# Reading an antibody interface on a Roseibium sulfurtransferase

An isoleucine on a loop is the landmark of this site on the rhodanese-related sulfurtransferase from Roseibium. Beside it, helices mix hydrophobic side chains with aspartates and an arginine.

Target sequence: MIPRKDFQRINVQTARELASRDDVLIIDVRDVKAYKKQHIPEARNVSINNLAAILDSAPRDMPVLIYCYRGYASQDYARAFSDFRFQEVYSLDGGYDAWHQSEIEAQDLDAQDLTLKTMALV

Starting antibody Fv: VH: QVQLVQSGAEVQKPGASVKVSCKASGYTFTNHPMNWVRQATGQGLEWMGWMFPEIDRAGYAQKFQGRVTLTRNTSISTAYMELTSLRSEDTAVYYCATAFIIDPDLGIAYVYWGQGTLVTVSS VL: DIQLTQSPSSLSASVGDSVTITCRASQGIHKSLAWYQQRPGKVPEVLIYAADKLQSGVPSRFSGSGSGTDFTLTISSLQPEDVATYYCQKPGITYWTFGQGTRLEIK

Structure prediction before any mutation:
Amino acid sequence: MIPRKDFQRINVQTARELASRDDVLIIDVRDVKAYKKQHIPEARNVSINNLAAILDSAPRDMPVLIYCYRGYASQDYARAFSDFRFQEVYSLDGGYDAWHQSEIEAQDLDAQDLTLKTMALV
Amino acid sequence: QVQLVQSGAEVQKPGASVKVSCKASGYTFTNHPMNWVRQATGQGLEWMGWMFPEIDRAGYAQKFQGRVTLTRNTSISTAYMELTSLRSEDTAVYYCATAFIIDPDLGIAYVYWGQGTLVTVSS
Amino acid sequence: DIQLTQSPSSLSASVGDSVTITCRASQGIHKSLAWYQQRPGKVPEVLIYAADKLQSGVPSRFSGSGSGTDFTLTISSLQPEDVATYYCQKPGITYWTFGQGTRLEIK
């Protein structure tokens, strides 16, 4: 029998590292409007209406990253995946708000770095 | 109108098993998880577990793992809770309850309750 | 796991009084908290959801407040029919958590 494994709460830096892997199921539990406007690349939009199908069909050894707006509702969904014996389940603290802010900061640093490299060539 | 109607009171001896039924109406049975909660006389509410009727899969509170089995029959919109190896401490009113998610971002739900089923475990 | 601690465990008050019951969560839950009333011999019924939203049909003398970890149910102008045990709950699709309850009696 496969044992139940508790989900883990992770910060945005760990989530970005996790999401860069090819074998991760990324789940967005925000409303459809928010998801369609902007979401983590490769994320699937999940609600109570399609949760059962995903819990039934997805491989239990596949890592799962779950996020909402701020990291509260995603913990409820993560508990569901743990109850269904998914072995590697994560909830993103700070939710999409934290993820989006980290992308903004990463873009600003990349722009600054390119500027510095251009200046060094002179 | 959402309605959950449970089976009648049970009297059991220690070591026996009990199976409580919960018939749902007024909504699509397979779209909502069914939860089970118990309450010993004069005590608080204790969540036992939940199950998804569409896929016949369940999750259990740690205290009840191994003694509780949650099942359903979708053709008659009925959920079941079976508790084994009964002890006197299992004497309680057992409720089925279903949650309607109001705010999926915050996980906020409204809950409809069955009328309760008294299970008495006595020598 | 989230735990909810209510206080007081019981209280006794007179008709017309204002009473306050508190619920503390072991970690931040934003406004994901409900309050229930259970009258003697009856099933639990929702009074308040989303910490401060009054359920339809519930008298306006009931109110809820709070966010994060500290939540309050207030009953103003207490009535005889308010004799009950009151519970806070963290709802969700899994792992419902209940406070231990607060028994309210009328003198």
């Amino acid at each position: 029998m496969i044992p139940r494994k508790d989900f883990q709460r992770i910060n945005v830096q760990t989530a970005r590292e996790l999401a860069s892997r090819d074998d991760v199921l990324i789940i967005d539990v925000r409303d459809v409007k928010a998801y369609k406007k902007q979401h983590i690349p490769e994320a699937r939009n999940v609600s109570i209406n399609n949760l059962a199908a995903i819990l039934d069909s997805a491989p239990r050894d596949m890592p799962v990253l779950i996020y909402c707006y701020r990291g509260y509702a995603s913990q409820d969904y993560a508990r569901a995946f743990s109850d269904f014996r998914f072995q590697e389940v994560y909830s993103l603290d700070g939710g999409y708000d934290a993820w989006h802010q980290s992308e903004i900061e990463a873009q600003d640093l990349d722009a600054q770095d390119l500027t510095l490299k251009t200046m060094a060539l002179v | 109108q959402v309605q959950l109607v449970q089976s009648g009171a049970e009297v059991q001896k220690p070591g026996a098993s009990v199976k409580v039924s919960c018939k749902a109406s007024g909504y699509t049975f397979t779209n909502h998880p069914m939860n089970w909660v118990r309450q010993a006389t004069g005590q608080g509410l204790e969540w036992m577990g939940w199950m998804f009727p569409e896929i016949d899969r369940a999750g259990y509170a740690q205290k009840f793992q191994g003694r509780v089995t949650l099942t359903r029959n979708t053709s008659i919109s009925t959920a079941y809770m079976e508790l084994t190896s009964l002890r006197s401490e299992d004497t309680a009113v057992y409720y089925c309850a279903t949650a309607f998610i109001i705010d999926p971002d915050l996980g906020i739900a409204y809950v409809y309750w069955g009328q309760g089923t008294l299970v008495t475990v006595s020598s | 796991d989230i735990q909810l601690t209510q206080s007081p465990s019981s209280l006794s008050a007179s008709v017309g009084d204002s009473v306050t019951i508190t619920c503390r969560a072991s970690q931040g839950i934003h406004k994901s908290l409900a309050w229930y009333q259970q009258r003697p011999g009856k099933v639990p019924e929702v009074l308040i959801y989303a910490a401060d939203k009054l359920q339809s049909g519930v008298p306006s003398r009931f109110s809820g407040s709070g966010s994060g970890t500290d939540f309050t149910l207030t009953i103003s102008s207490l009535q005889p029919e308010d004799v009950a045990t009151y519970y806070c709950q963290k709802p969700g699709i899994t792992y419902w958590t209940f406070g231990q309850g607060t028994r309210l009696e009328i003198k």

HC and LC mark the antibody's heavy and light chains, each numbered sequentially; residues without either label belong to the target. However believable they look, all structures and binding effects here are computed, not measured.

## HC D105K and LC Q27W

What follows from reversing a CDR-H3 charge and putting tryptophan in CDR-L1?

Prediction: A large loss in silico. HC Asp105 lay against Tyr69 and near the like-charged Asp31, while LC Gln27 hydrogen-bonded to Gln75. Lysine might seem to suit Asp31, but the candidate cannot be placed reliably, so its contacts are unknown.

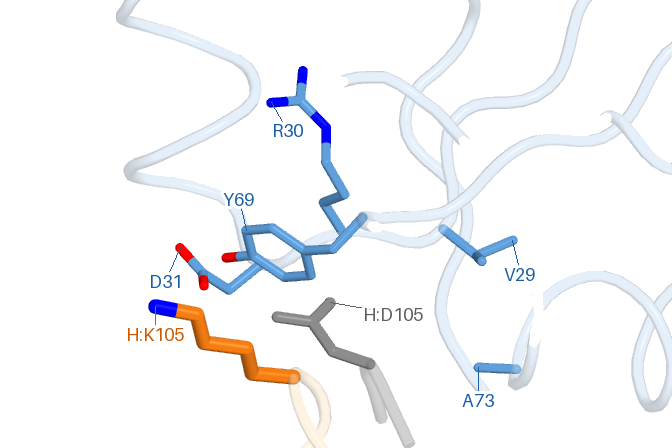
HC D105K near Asp31 and Tyr69, with the old side chain gray, the new one orange and target residues blue. Dashes in these pictures mark polar contacts in a single prediction; a bond that most other predictions lack is treated as absent in the text.

## LC G92K and LC I93H

How does CDR-L3 fare with lysine and histidine side by side?

Prediction: It badly underperforms the start in silico. LC Ile93 nestled against Ile48, Asp76 and Tyr77, and LC Gly92 grazed Asp76. No dependable binding geometry emerges; crowding or lost hydrophobic contact could be responsible.

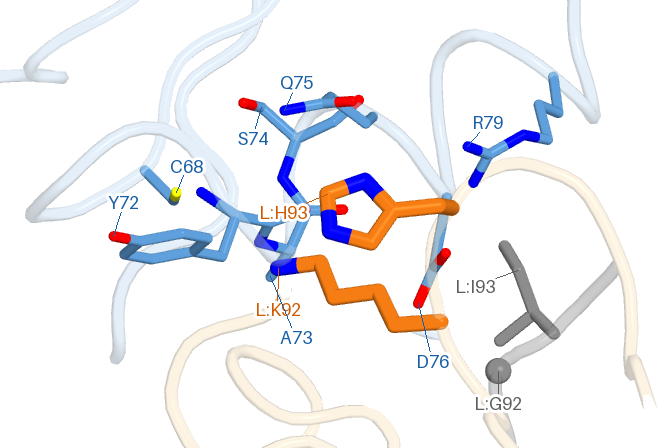
LC I93H and LC G92K, overlaid on the earlier design's pose, near Tyr72, Asp76 and Arg79.

## LC P91N and LC I93T

Do smaller polar residues suit the same loop?

Prediction: The predicted loss is again large, and the binding mode is uncertain. LC Pro91 only brushed Asp76 but may shape the loop, while threonine brings a hydroxyl to a position that made hydrophobic contacts.

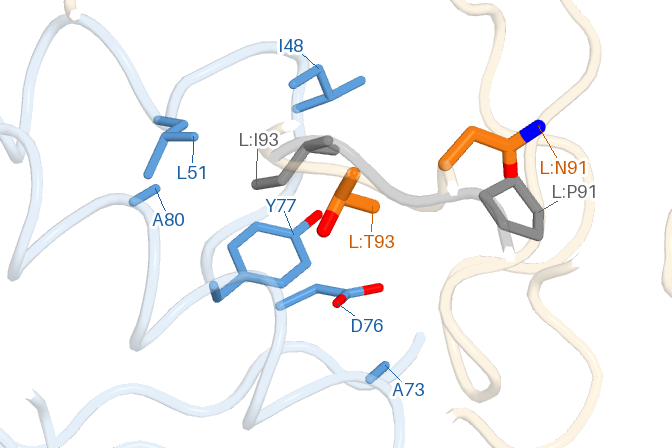
LC I93T and LC P91N near Ile48, Asp76 and Tyr77.

## HC N31W and LC T94D

What about tryptophan in CDR-H1 with aspartate in CDR-L3?

Prediction: This pair also brings a large predicted loss. HC Asn31 hardly reached Ile48, and LC Thr94 rested on Ala80. An acid near Asp76 and Asp83 could be repelled, although there is no trustworthy structure to confirm it.

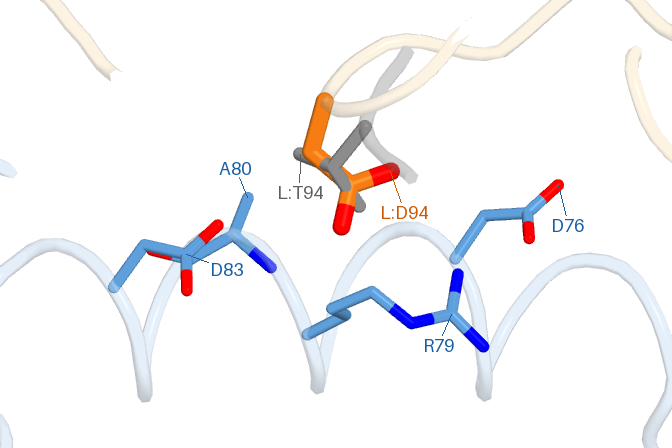
LC T94D among Asp76, Arg79, Ala80 and Asp83.

## HC F52M and LC I93V

Can two hydrophobic residues be traded for other hydrophobic ones?

Prediction: The candidate underperforms in silico. In CDR-H2, HC Met52 keeps the phenylalanine's contacts with Leu51 and Ala52 but drops Ile48 and Leu55. LC Val93 also lets go of Ile48, though it makes a backbone hydrogen bond to Asp76. Thinner hydrophobic coverage is a likely cause.

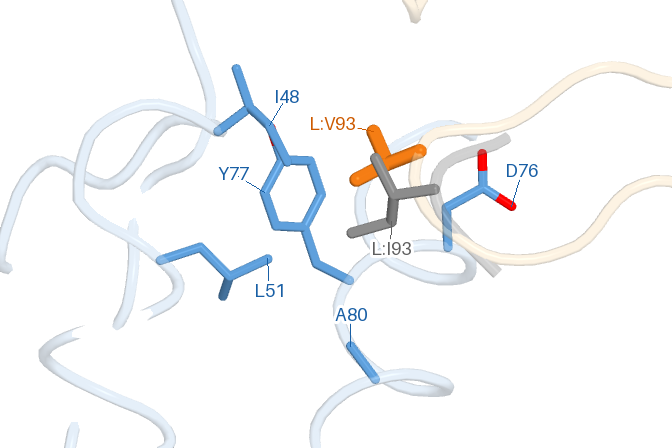
LC I93V beside Ile48, Leu51, Asp76 and Tyr77.

## LC P91I and LC G92H

What happens when the proline and glycine of CDR-L3 both change?

Prediction: A predicted loss, leaving the start as the best design so far. Both original residues only skimmed Asp76, so their role may be conformational. The new contacts are too uncertain to tell.

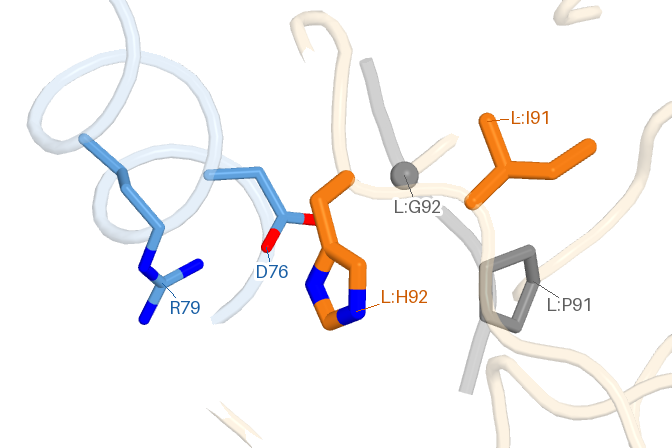
LC G92H and LC P91I near Asp76 and Arg79.

## HC W50R and HC L106D

How do charges fare in place of two hydrophobic heavy-chain residues?

Prediction: The candidate outperforms the start in silico, and both replacements are carried forward. In CDR-H3, HC Asp106 forms a salt bridge with Arg70, which leucine merely grazed. HC Arg50 scarcely meets Asp83, giving up the tryptophan's hydrogen bond there and its packing on Ala80, Asp83 and Phe84. Meanwhile HC Asn31 gains contact with Asn49, and HC Ile101 with Ile48. Together, the new interactions may outweigh those surrendered.

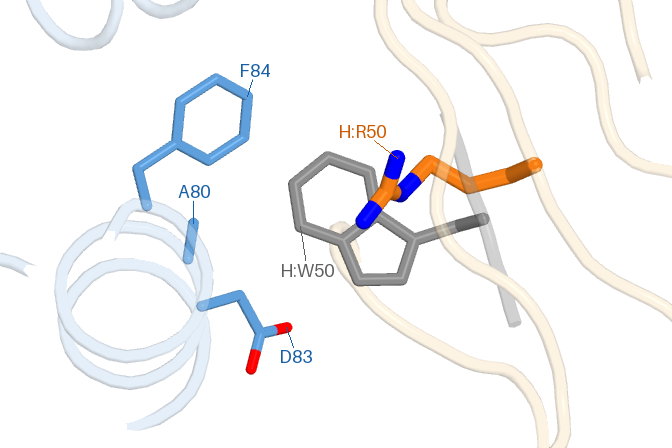
HC W50R beside Ala80, Asp83 and Phe84.

## HC F52L and LC G28A

What comes of leucine in CDR-H2 and alanine in CDR-L1?

Prediction: A large predicted loss against the best design so far. HC Phe52 spanned Leu51, Ala52, Leu55 and Phe84, whereas LC Gly28 just brushed Tyr72. Leucine may cover that hydrophobic patch poorly, but the candidate has no reliable placement.

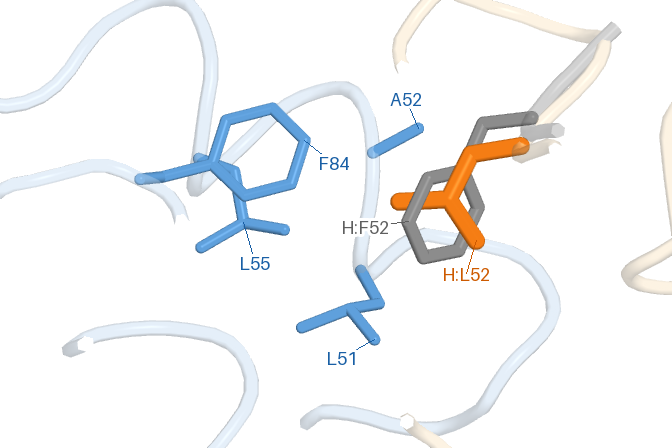
HC F52L with Leu51, Ala52, Leu55 and Phe84.

## HC I55G and LC Y95Q

What if CDR-H2 sheds a side chain and CDR-L3 trades a ring for an amide?

Prediction: The design underperforms by a wide margin in silico. HC Ile55 lay against Ala52, Asp56 and Phe84, and LC Tyr95 against Arg79. Neither successor holds a steady contact, and new CDR-H2 packing on Ile48 and Ala52 apparently fails to compensate.

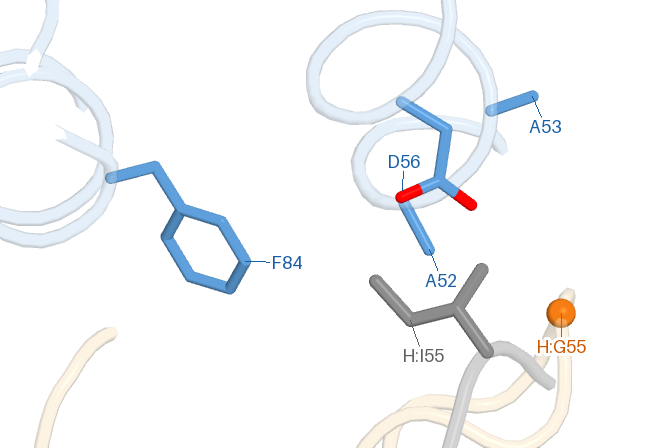
HC I55G near Ala52, Asp56 and Phe84.

## HC G107V and LC G92A

Does it matter if two glycines acquire small side chains?

Prediction: The computed result is essentially unchanged, and neither replacement is kept. Glancing contacts become packing, with HC Val107 on Ala73 and Asp76 and LC Ala92 on Asp76. HC Arg50 also gains a salt bridge to Asp83. These added contacts do not explain the flat outcome.

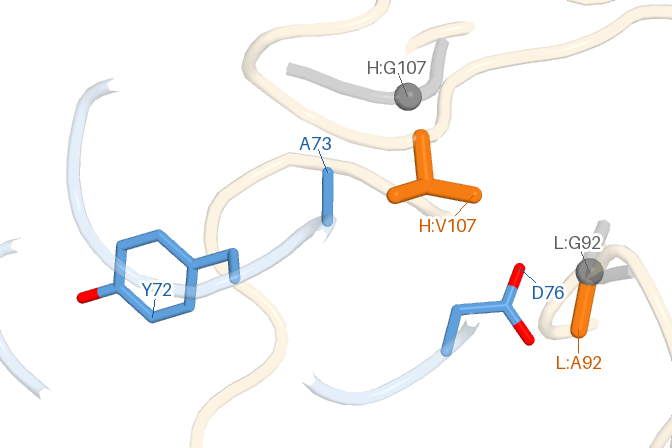
HC G107V and LC G92A near Tyr72, Ala73 and Asp76.

## LC I93L and LC Y95R

How does CDR-L3 respond to leucine and arginine?

Prediction: With a predicted gain, so both are carried forward. LC Leu93 retains Leu51, Asp76 and Tyr77 and adds Ala80, while losing Ile48 and a backbone hydrogen bond to Asp76. LC Arg95 leaves the tyrosine's partner Arg79 and just reaches Asp83, to which LC Thr94 now hydrogen-bonds. A positive charge near that acid may help, but neither replacement is tested alone.

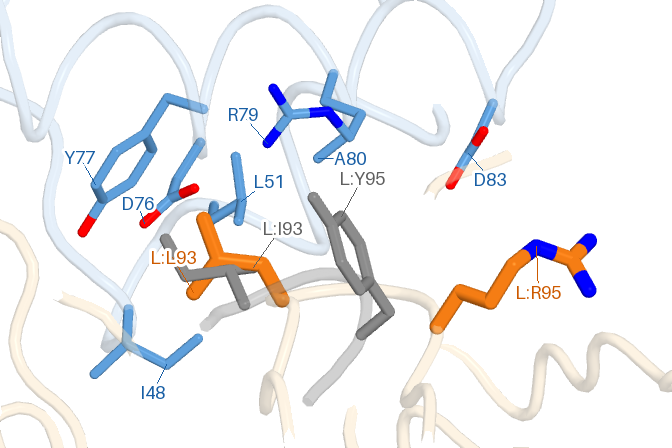
LC I93L and LC Y95R with Leu51, Asp76, Tyr77, Arg79 and Asp83.

## HC A99I and HC I108L

What is the effect of changing two more aliphatic residues in CDR-H3?

Prediction: This candidate outperforms the best design so far in silico and takes its place. Neither old residue touched the target steadily; HC Ile99 now grazes Ile48, and HC Leu108 still makes no lasting contact. The benefit may be indirect, since HC Ile55 regains Phe84 and LC Leu93 regains Ile48, although HC Asp105 loses a salt bridge to Arg70.

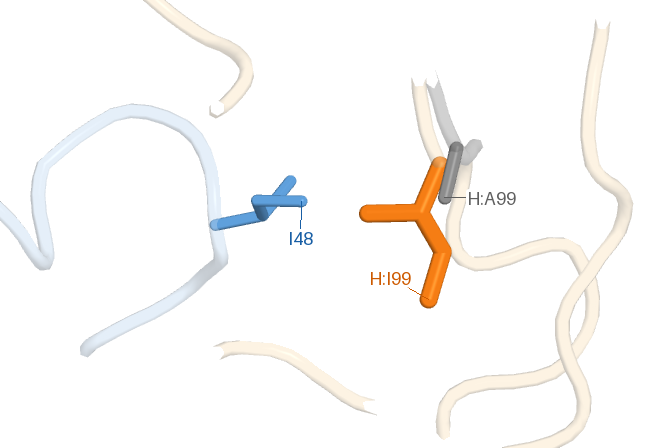
HC A99I beside Ile48.

## HC F52S and HC I101V

How do smaller side chains fare in CDR-H2 and CDR-H3?

Prediction: They bring a large predicted loss. HC Val101 preserves the isoleucine's contact with Ile48, but HC Ser52 only skims Ala52, where phenylalanine covered Ala52, Leu55 and Phe84. HC Ile55 also slips off Phe84. The missing ring is the likelier cause.

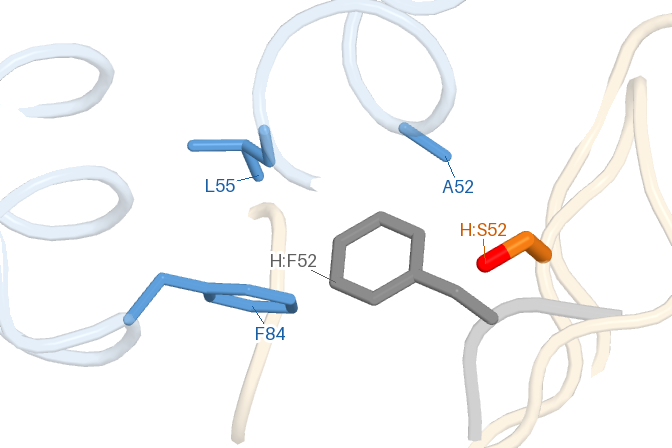
HC F52S with Ala52, Leu55 and Phe84.

## HC R57K and LC Q27N

What do conservative replacements in CDR-H2 and CDR-L1 do?

Prediction: The candidate roughly ties in silico and is not adopted. HC Arg57 formed a salt bridge with Asp56 and leaned on Phe84; lysine touches both only lightly, but escapes the like-charged Arg60, which may offset the cost. LC Asn27 gives up a marginal contact with Arg79.

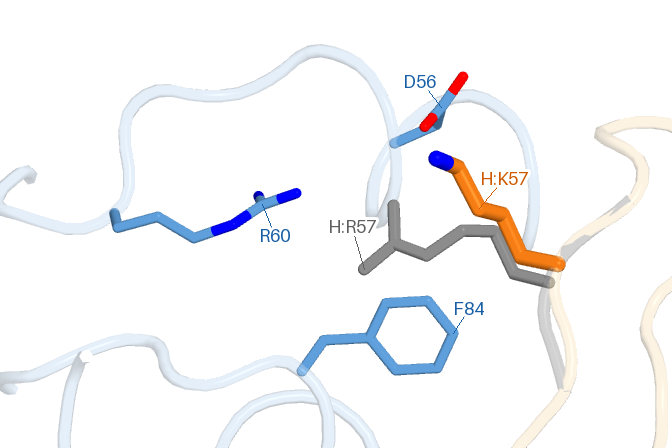
HC R57K near Asp56, Arg60 and Phe84.

## HC R57K and LC G92Y

And if that lysine comes with tyrosine in CDR-L3?

Prediction: The pair underperforms heavily in silico. HC Lys57 here keeps the Asp56 salt bridge and stays near Arg60. LC Tyr92 presses on Asp76 and Arg79, where glycine only brushed Asp76, and LC Leu93 loses its backbone hydrogen bond to Asp76. Since lysine was tolerated in the previous pairing, distortion by the bulky tyrosine is the stronger suspect.

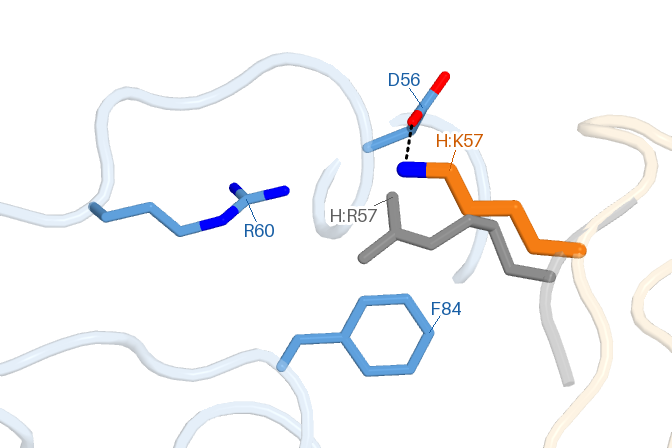
HC R57K alongside Asp56, Arg60 and Phe84.

## Which design comes out on top?

The overall best combines HC W50R, HC A99I, HC L106D and HC I108L with LC I93L and LC Y95R. It far outperforms the start in silico, and its interface is modelled with confidence.

Final sequence: VH: QVQLVQSGAEVQKPGASVKVSCKASGYTFTNHPMNWVRQATGQGLEWMGRMFPEIDRAGYAQKFQGRVTLTRNTSISTAYMELTSLRSEDTAVYYCATIFIIDPDDGLAYVYWGQGTLVTVSS VL: DIQLTQSPSSLSASVGDSVTITCRASQGIHKSLAWYQQRPGKVPEVLIYAADKLQSGVPSRFSGSGSGTDFTLTISSLQPEDVATYYCQKPGLTRWTFGQGTRLEIK

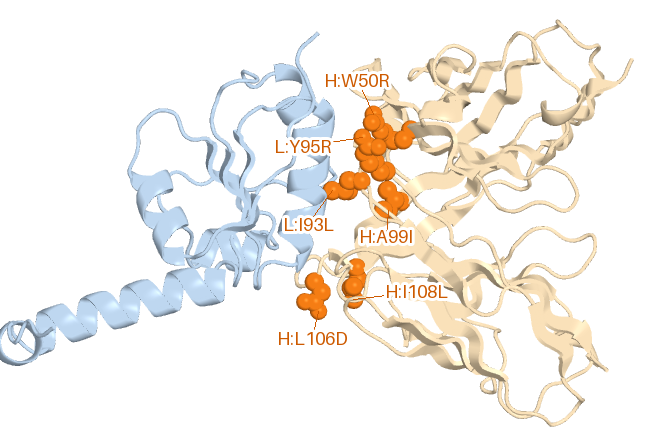
The whole final complex, with the target pale blue, the binder pale orange and side chains that differ from the start as orange spheres.

## What does this target want from a binder?

The predictions favor broad hydrophobic coverage. HC Phe52 and HC Ile55 together cover Ala52, Leu55 and Phe84, and LC Leu93 sits against Ile48, Leu51 and Tyr77. HC His32, HC Pro33 and HC Ile101 also gather around Ile48. The preferred pattern is an aromatic ring at HC position 52 and large aliphatic side chains at HC 55 and LC 93.

They also favor positive or hydrogen-bonding partners for the helical aspartates: HC Arg57 for Asp56, LC Lys90 for Asp76, and LC Thr94 and LC Arg95 for Asp83, the arginine forming a salt bridge in the final model. HC Arg50 and HC Asp106 help as a pair in silico, although neither holds a salt bridge in that model.

The computed results argue against removing the ring at HC 52, stripping the side chain from HC 55, making LC 93 polar, placing an acid at LC 94, replacing LC Pro91, or going larger than alanine at LC 92. Every candidate carries two replacements, so these preferences for single positions remain inferences.